# Reading a nanobody interface with Gar1

Gar1 is an archaeal protein of the H/ACA RNA-protein complex, which converts uridine in RNA to pseudouridine. The site considered here spans several strands and adjoining loops, mixing aromatic and charged side chains.

Target sequence: MNSHKRIRLLGAIQEIAFDGKYVVRATFAPNIGMSVLDNRKRVIGRVKRVFGPVNTPFVSIEPVDNYRLPDVVGKQVYVEGVDEHAKTKRRNG

Starting nanobody: QVQLVETGGGLVQPGGSLRLSCTASGFTIKFNIMTWYRQAPGKQRELVAVILSDGITTNYTDSVRGRFTISRDNTKNMVYLQMNSLKPEDTAVYYCNVEGLNSWGQGTQVTVSS

A model of the two together, with the target as the first chain:
Amino acid sequence: MNSHKRIRLLGAIQEIAFDGKYVVRATFAPNIGMSVLDNRKRVIGRVKRVFGPVNTPFVSIEPVDNYRLPDVVGKQVYVEGVDEHAKTKRRNG
Amino acid sequence: QVQLVETGGGLVQPGGSLRLSCTASGFTIKFNIMTWYRQAPGKQRELVAVILSDGITTNYTDSVRGRFTISRDNTKNMVYLQMNSLKPEDTAVYYCNVEGLNSWGQGTQVTVSS
């Protein structure tokens, strides 16, 4: 079975929410629970919440326990997921 | 203790305007993402607008884009929602909040009716 894992740019971390989660302004809505990676492909958290407009959502990321907060704002982050080849093409949800 | 108090709601005709205010106490909004939500009777609470701590980066639900403007005044610890071109479907209780907080104020009622 071929699994086409793809790493897609989600966006840059814009700031840190009241509860410590990272907030990204994205151009697509990732699935809840997807791993979020830094530019070195290190897992830095998971998608916890997606909110705002569908085409420009904000994405809230639950950080892993030992990731340092002061250096995170401005960093580009990515999601790791299954390639669209494994999915039926359905635009409307 | 964190407290958010919404004011400025009222009864307005379609096409009218209102300006909502939110006063925060028990914390500073300066480094926090601030939001407006609304809840119409029988509906779930929905996000209306978001403003990041930079005071510039904003987003809106599609139904209010171009009509509503969120803003903040960090020195007064206040958040605002300017609501223009109001429509009957904007009728709801409006709540301000901090992203990541699970505590809600009483809200302020906005009613748009002829």
């Amino acid at each position: 079975m071929n699994s086409h894992k793809r790493i897609r740019l989600l966006g840059a971390i814009q700031e840190i929410a009241f509860d410590g989660k990272y907030v990204v302004r994205a151009t697509f809505a990732p699935n809840i629970g997807m791993s979020v990676l830094d530019n070195r492909k290190r897992v830095i958290g998971r998608v916890k919440r997606v909110f705002g407009p569908v085409n420009t959502p904000f994405v809230s990321i639950e950080p892993v326990d030992n990731y340092r907060l002061p250096d995170v704002v401005g960093k580009q982050v990515y999601v790791e997921g299954v390639d669209e080849h494994a999915k039926t093409k359905r635009r409307n949800g | 203790q964190v407290q958010l108090v919404e004011t400025g709601g009222g009864l307005v005709q379609p096409g009218g305007s209102l300006r909502l205010s939110c006063t925060a106490s028990g914390f500073t909004i300066k480094f926090n993402i601030m939001t407006w939500y609304r809840q119409a009777p029988g509906k779930q609470r929905e996000l209306v607008a978001v403003i990041l701590s930079d005071g510039i980066t904003t987003n809106y639900t599609d139904s209010v884009r171009g009509r509503f403007t969120i803003s903040r005044d960090n020195t007064k610890n206040m958040v605002y929602l300017q609501m223009n071109s109001l429509k009957p479907e904007d009728t709801a209780v409006y709540y301000c909040n901090v992203e990541g907080l699970n505590s809600w104020g009483q809200g302020t009622q906005v009613t748009v009716s002829s």

Binding was never measured; every structure and outcome here comes from computation. Numbering runs sequentially along each chain, without an antibody scheme. All substitutions are in the binder, and each variant is built on and compared with the running best, initially the starting nanobody.

## p.Ser53Arg + p.Gly100His

Is this variant going to bind Gar1 worse?

Prediction: Yes, much worse. Binder Ser53 in CDR2 hydrogen-bonds to target Glu15, while Gly100 in CDR3 grazes target Phe18 and Asp19. With both enlarged, no reliable pose emerges. Arginine could complement glutamate, but the added bulk at either position may be hard to accommodate.

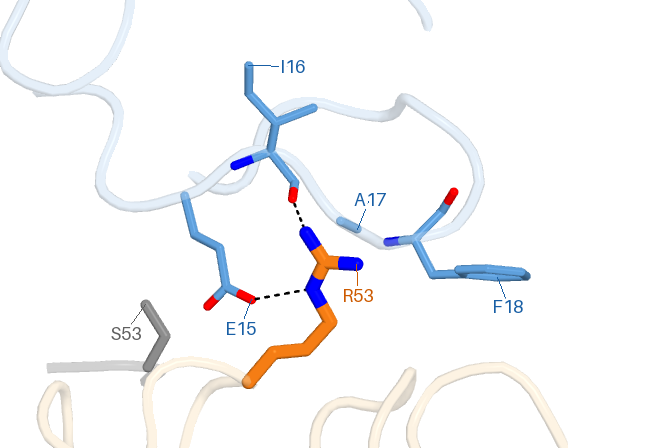
Binder p.Ser53Arg beside target Glu15 and Phe18, with the old side chain gray, the new one orange and target residues blue. Each close-up shows one of several predicted models, with close polar atoms joined by dashes; the discussion ignores those that don't recur across predictions.

## p.Asp54Glu + p.Gly100Phe

Does this pair strengthen or weaken the complex?

Prediction: Weakens it greatly. Binder Asp54 in CDR2 only brushes target Glu15, and the variant cannot be placed confidently. Replacing Gly100 again is suspect, though a longer acid near Glu15 could also contribute.

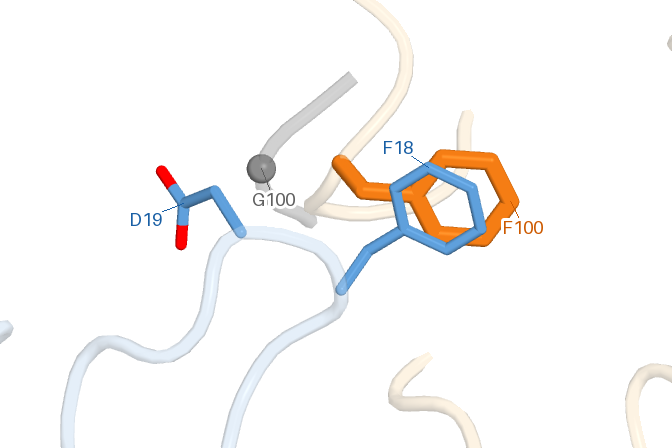
Binder p.Gly100Phe near target Phe18 and Asp19, with the variant overlaid on the earlier pose.

## p.Glu99Thr

True or false: this variant would outperform the running best.

Prediction: False, it would fall far behind. Binder Glu99 in CDR3 forms a salt bridge with target Arg49, packs against Phe51 and makes a backbone-to-backbone hydrogen bond with Phe18. Threonine lacks the charge and reach for that bridge, which probably explains why the pose becomes uncertain.

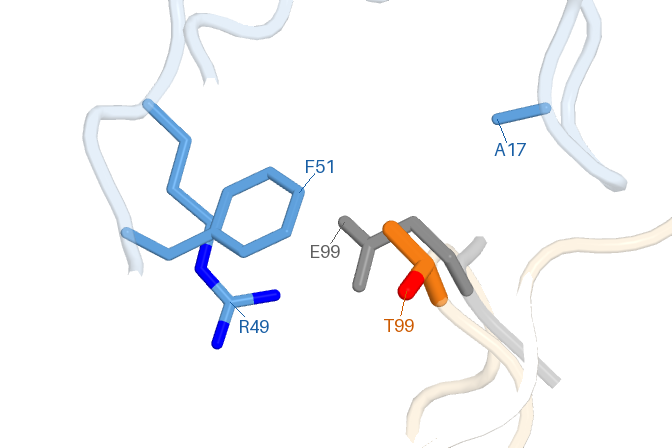
Binder p.Glu99Thr near target Arg49 and Phe51.

## p.Val50Thr + p.Asn59Trp

Would this pair count as affinity-maturing?

Prediction: No, it erodes affinity. In CDR2, binder Val50 rests against target Phe51 and Phe58, while Asn59 contacts target Pro53 and Phe58 and hydrogen-bonds to Thr56. No dependable pose remains. Either a hydroxyl among the aromatic rings or a bulky indole replacing the amide could be responsible.

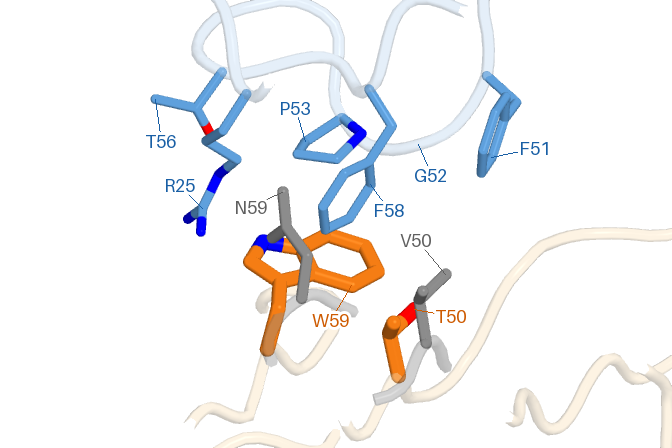
Binder p.Val50Thr + p.Asn59Trp beside target Phe51, Pro53, Thr56 and Phe58.

## p.Asn32Leu + p.Ile56Thr

How would you characterise this pair's effect on binding?

Prediction: Favourable, with a large improvement. In CDR1, binder Asn32 merely skims target Glu15 and Phe18, whereas leucine packs against Phe18, a suitable partner for a nonpolar side chain. Binder position 56 in CDR2 makes no lasting contact before or after.

Binder Thr57 gains packing with target Phe58, and binder Arg65 with target Pro53. Binder Asn59 loses target Pro53 and its bond to the Thr56 side chain, and binder Glu99 leaves target Phe51. Neither substitution can be credited alone; both enter the running best.

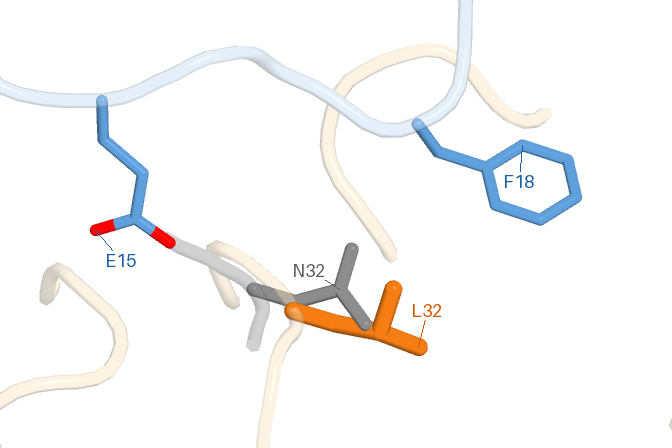
Binder p.Asn32Leu beside target Glu15 and Phe18.

## p.Gly100Ser

What is the verdict on this substitution?

Prediction: Strongly detrimental. Even serine leaves the pose unresolved, although binder Gly100 hardly touches target Phe18 and Asp19. Together with the histidine and phenylalanine variants, this suggests that CDR3 needs glycine's small size or backbone freedom here.

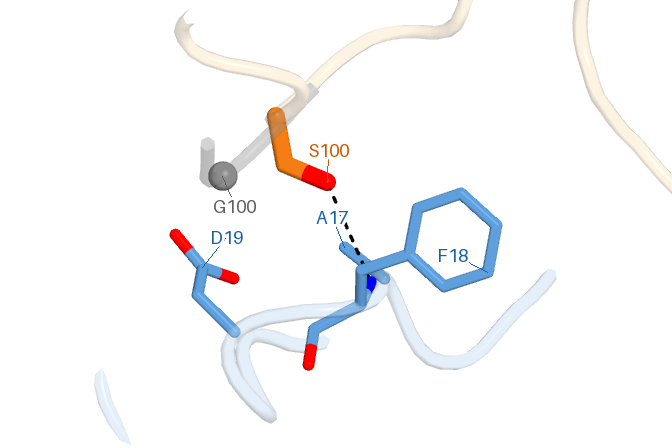
Binder p.Gly100Ser near target Ala17, Phe18 and Asp19.

## p.Val50Glu + p.Thr58Met

Will this variant bind Gar1 worse?

Prediction: Yes, far worse. No trustworthy pose is found. Glutamate would bring a charge where binder Val50 meets target Phe51 and Phe58, a likely penalty. Binder Thr58 in CDR2 only grazes target Arg25 and Phe58, but its replacement may matter too.

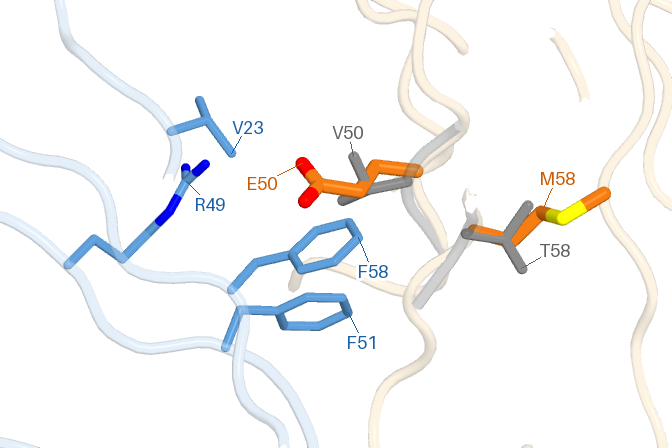
Binder p.Val50Glu + p.Thr58Met near target Phe51 and Phe58, with the variant superimposed on the earlier pose.

## p.Asn59Gly

Is the complex strengthened or weakened?

Prediction: Greatly weakened. Binder Asn59 lies against target Phe51 and Phe58 and hydrogen-bonds to the backbone of target Thr56. Glycine keeps only a faint touch on Phe58. A compact amide seems to supply both packing and polar anchoring.

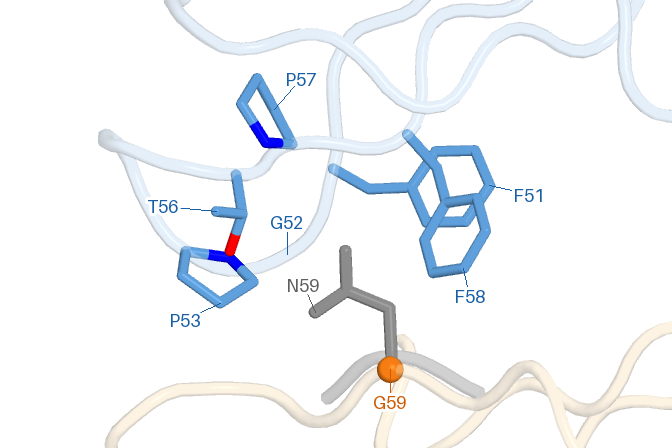
Binder p.Asn59Gly beside target Phe51, Thr56 and Phe58.

## p.Phe31Tyr + p.Val50Thr

True or false: this variant would beat the running best.

Prediction: False, it would underperform badly. Binder Phe31 in CDR1 has only marginal contact with target Glu15, while Val50 sits against target Phe51 and Phe58. Each gains a hydroxyl, and the pose becomes unreliable. Polarity at position 50 is again a plausible cause, though not isolated.

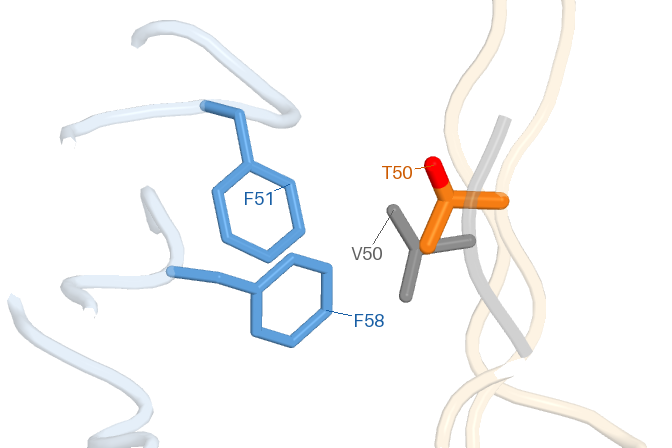
Binder p.Val50Thr beside target Phe51 and Phe58.

## p.Val50Trp + p.Glu99Ala

Is this an affinity-maturing change?

Prediction: No, affinity drops sharply. The variant has no convincing pose. Alanine cannot keep binder Glu99's salt bridge to target Arg49, and tryptophan may crowd target Phe51 and Phe58 where valine fits. The earlier threonine result suggests that losing Glu99 could suffice.

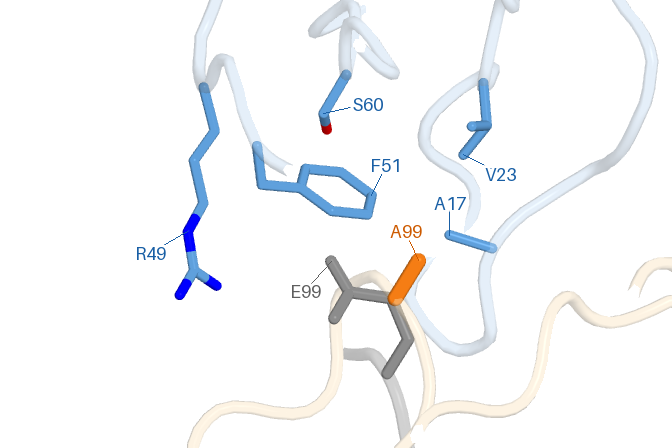
Binder p.Glu99Ala near target Arg49 and Phe51.

## p.Phe31Gln + p.Thr57Ile

How does this pair affect binding?

Prediction: Binding suffers severely. Binder Gln31 brushes target Glu15 much as phenylalanine does. In CDR2, replacing binder Thr57 with isoleucine trades packing on target Phe58 for Arg25, while binder Glu99 gains contact with target Ala17. These modest shifts do not explain so large a loss.

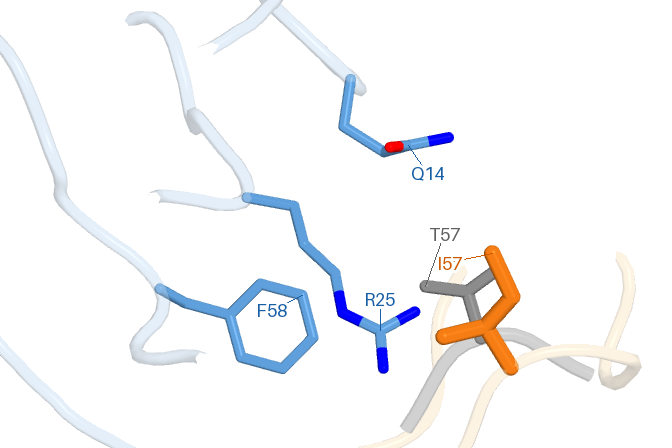
Binder p.Thr57Ile near target Gln14, Arg25 and Phe58.

## p.Leu52Gly

What is the verdict here?

Prediction: Highly detrimental. Binder Leu52 in CDR2 nestles against target Gln14 and Phe58. Glycine removes that nonpolar surface and leaves no clear pose, suggesting that leucine fills an important space.

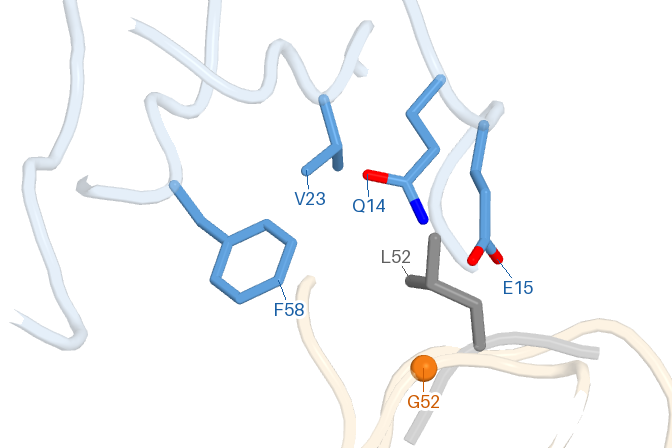
Binder p.Leu52Gly beside target Gln14 and Phe58.

## p.Leu32Val + p.Leu52Arg

Is this variant going to bind worse?

Prediction: Yes, by a wide margin. Its placement is uncertain. Valine shortens the binder side chain that meets target Phe18, while arginine puts a long, charged group where leucine packs against target Gln14 and Phe58. Either could spoil the fit.

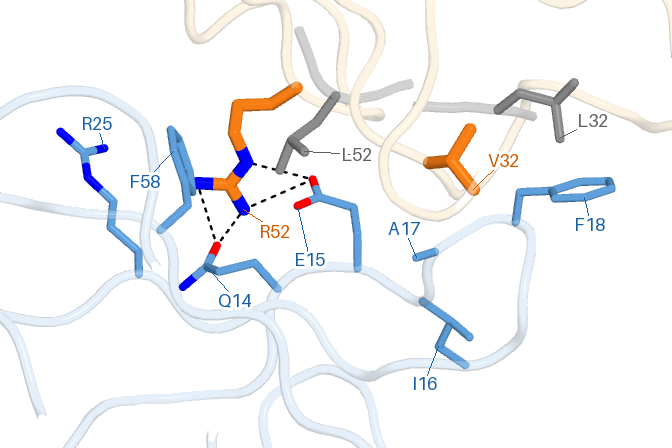
Binder p.Leu32Val + p.Leu52Arg near target Gln14, Phe18 and Phe58.

## p.Thr58Leu

Does this substitution strengthen or weaken the complex?

Prediction: Weakens it considerably. Leucine packs against target Arg25 and Phe58, which binder Thr58 only skims, but the pose shifts. Binder Phe27 gains target Phe18, and binder Glu99 gains target Ala17 and Phe51. Meanwhile, binder Ile33, Leu47 and Leu52 lose target Ala17, Phe51 and Gln14, respectively. The extra bulk seems to buy local contact at the expense of the wider fit.

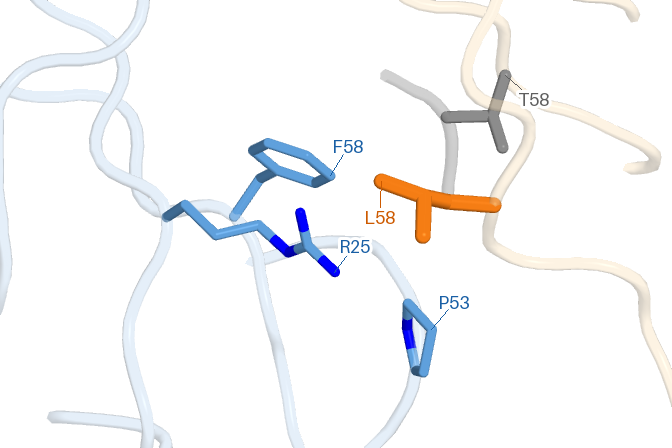
Binder p.Thr58Leu beside target Arg25 and Phe58.

## p.Thr57Met

True or false: this variant would outperform the running best.

Prediction: True, it would. Binder Thr57 packs against target Phe58, whereas methionine lies against target Gln14. Its flexible, unbranched chain may reach a surface that branched threonine and isoleucine miss. The gain comes despite a lost hydrogen bond between binder framework Tyr37 and target Arg49. Met57 joins the running best.

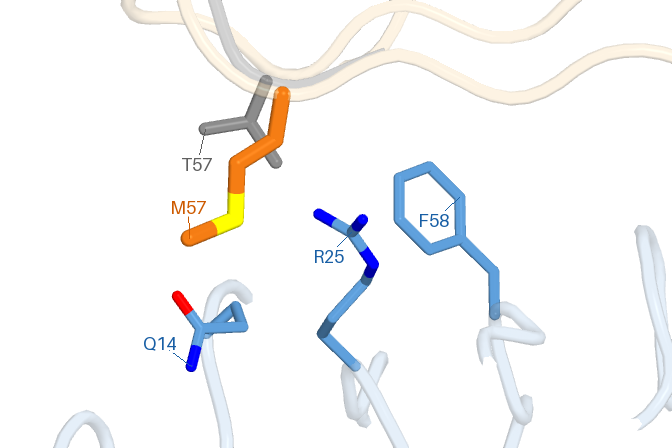
Binder p.Thr57Met near target Gln14, Arg25 and Phe58.

## p.Leu32Val + p.Leu52Phe

Would this pair mature affinity?

Prediction: No, it erodes affinity heavily. Binder Leu32 now only grazes target Glu15 and Phe18, as does valine. Binder Phe52 keeps target Gln14 and Phe58 and adds Glu15 and Val23. However, binder Ile33 loses target Ala17, and binder Asn59 loses its bond to the target Thr56 backbone. The ring may disturb its neighbours, though valine's share is unknown.

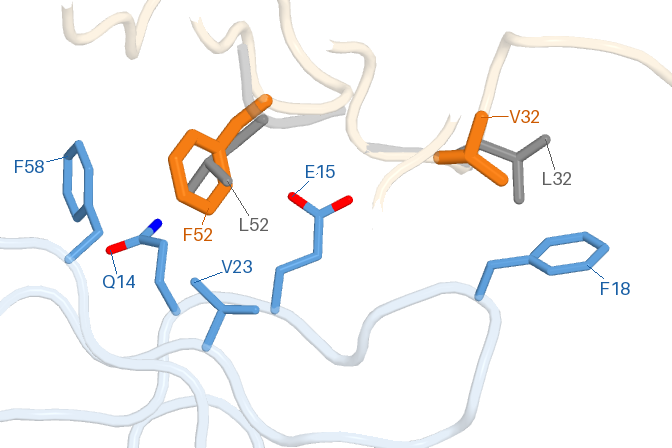
Binder p.Leu32Val + p.Leu52Phe near target Gln14, Glu15, Phe18, Val23 and Phe58.

## p.Leu52Tyr

How would you characterise the effect on binding?

Prediction: Very unfavourable. With tyrosine replacing binder Leu52 against target Gln14 and Phe58, no credible pose is found. Alongside glycine, arginine and phenylalanine, this suggests a space suited to a medium-sized aliphatic side chain.

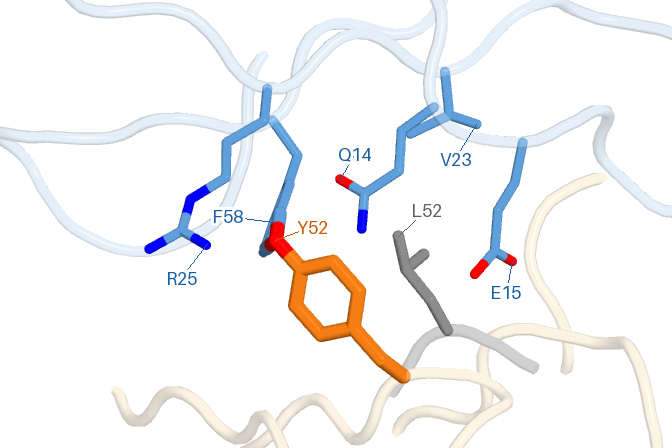
Binder p.Leu52Tyr beside target Gln14, Val23 and Phe58.

## What Gar1 asks of a binder

The overall best carries p.Asn32Leu + p.Ile56Thr + p.Thr57Met. It has a confidently modelled interface and is predicted to bind far better than the starting nanobody.

Final sequence: QVQLVETGGGLVQPGGSLRLSCTASGFTIKFLIMTWYRQAPGKQRELVAVILSDGTMTNYTDSVRGRFTISRDNTKNMVYLQMNSLKPEDTAVYYCNVEGLNSWGQGTQVTVSS

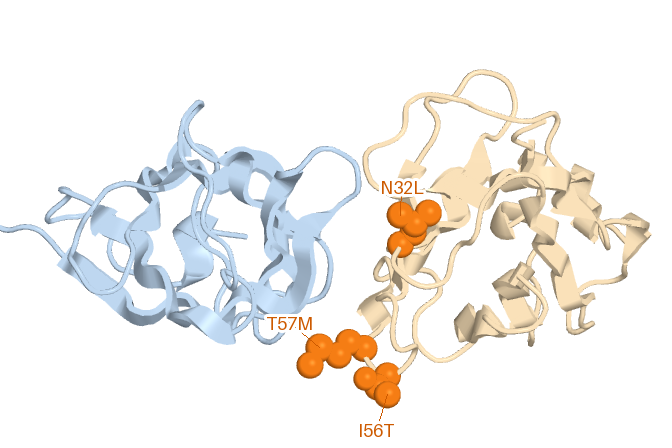
The final complex, with Gar1 pale blue, the binder pale orange and side chains that differ from the start as orange spheres.

The predictions favour moderately sized nonpolar side chains over the target's hydrophobic surface. Binder Val50 covers target Phe51 and Phe58, with framework Leu47 and Thr61 also meeting Phe51. Binder Leu52 and Met57 meet target Gln14, binder Ile33 lies across target Glu15, Ala17 and Val23, and binder Val98 and Leu101 rest on target Phe18. Leu32 and Thr56 are supported only as a pair.

They also favour keeping the binder's polar anchors: acidic Glu99 for target Arg49, small Ser53 for target Glu15, and the Asn59 amide by the backbone of target Phe51 and Thr56.

They argue against any side chain at binder position 100, removing the charge at 99, extra bulk at 58, and shrinking or enlarging Leu52. Polar or bulky replacements for Val50 also look risky, though they appear only in pairs. On this surface, added contacts seem to help only when the surrounding fit survives.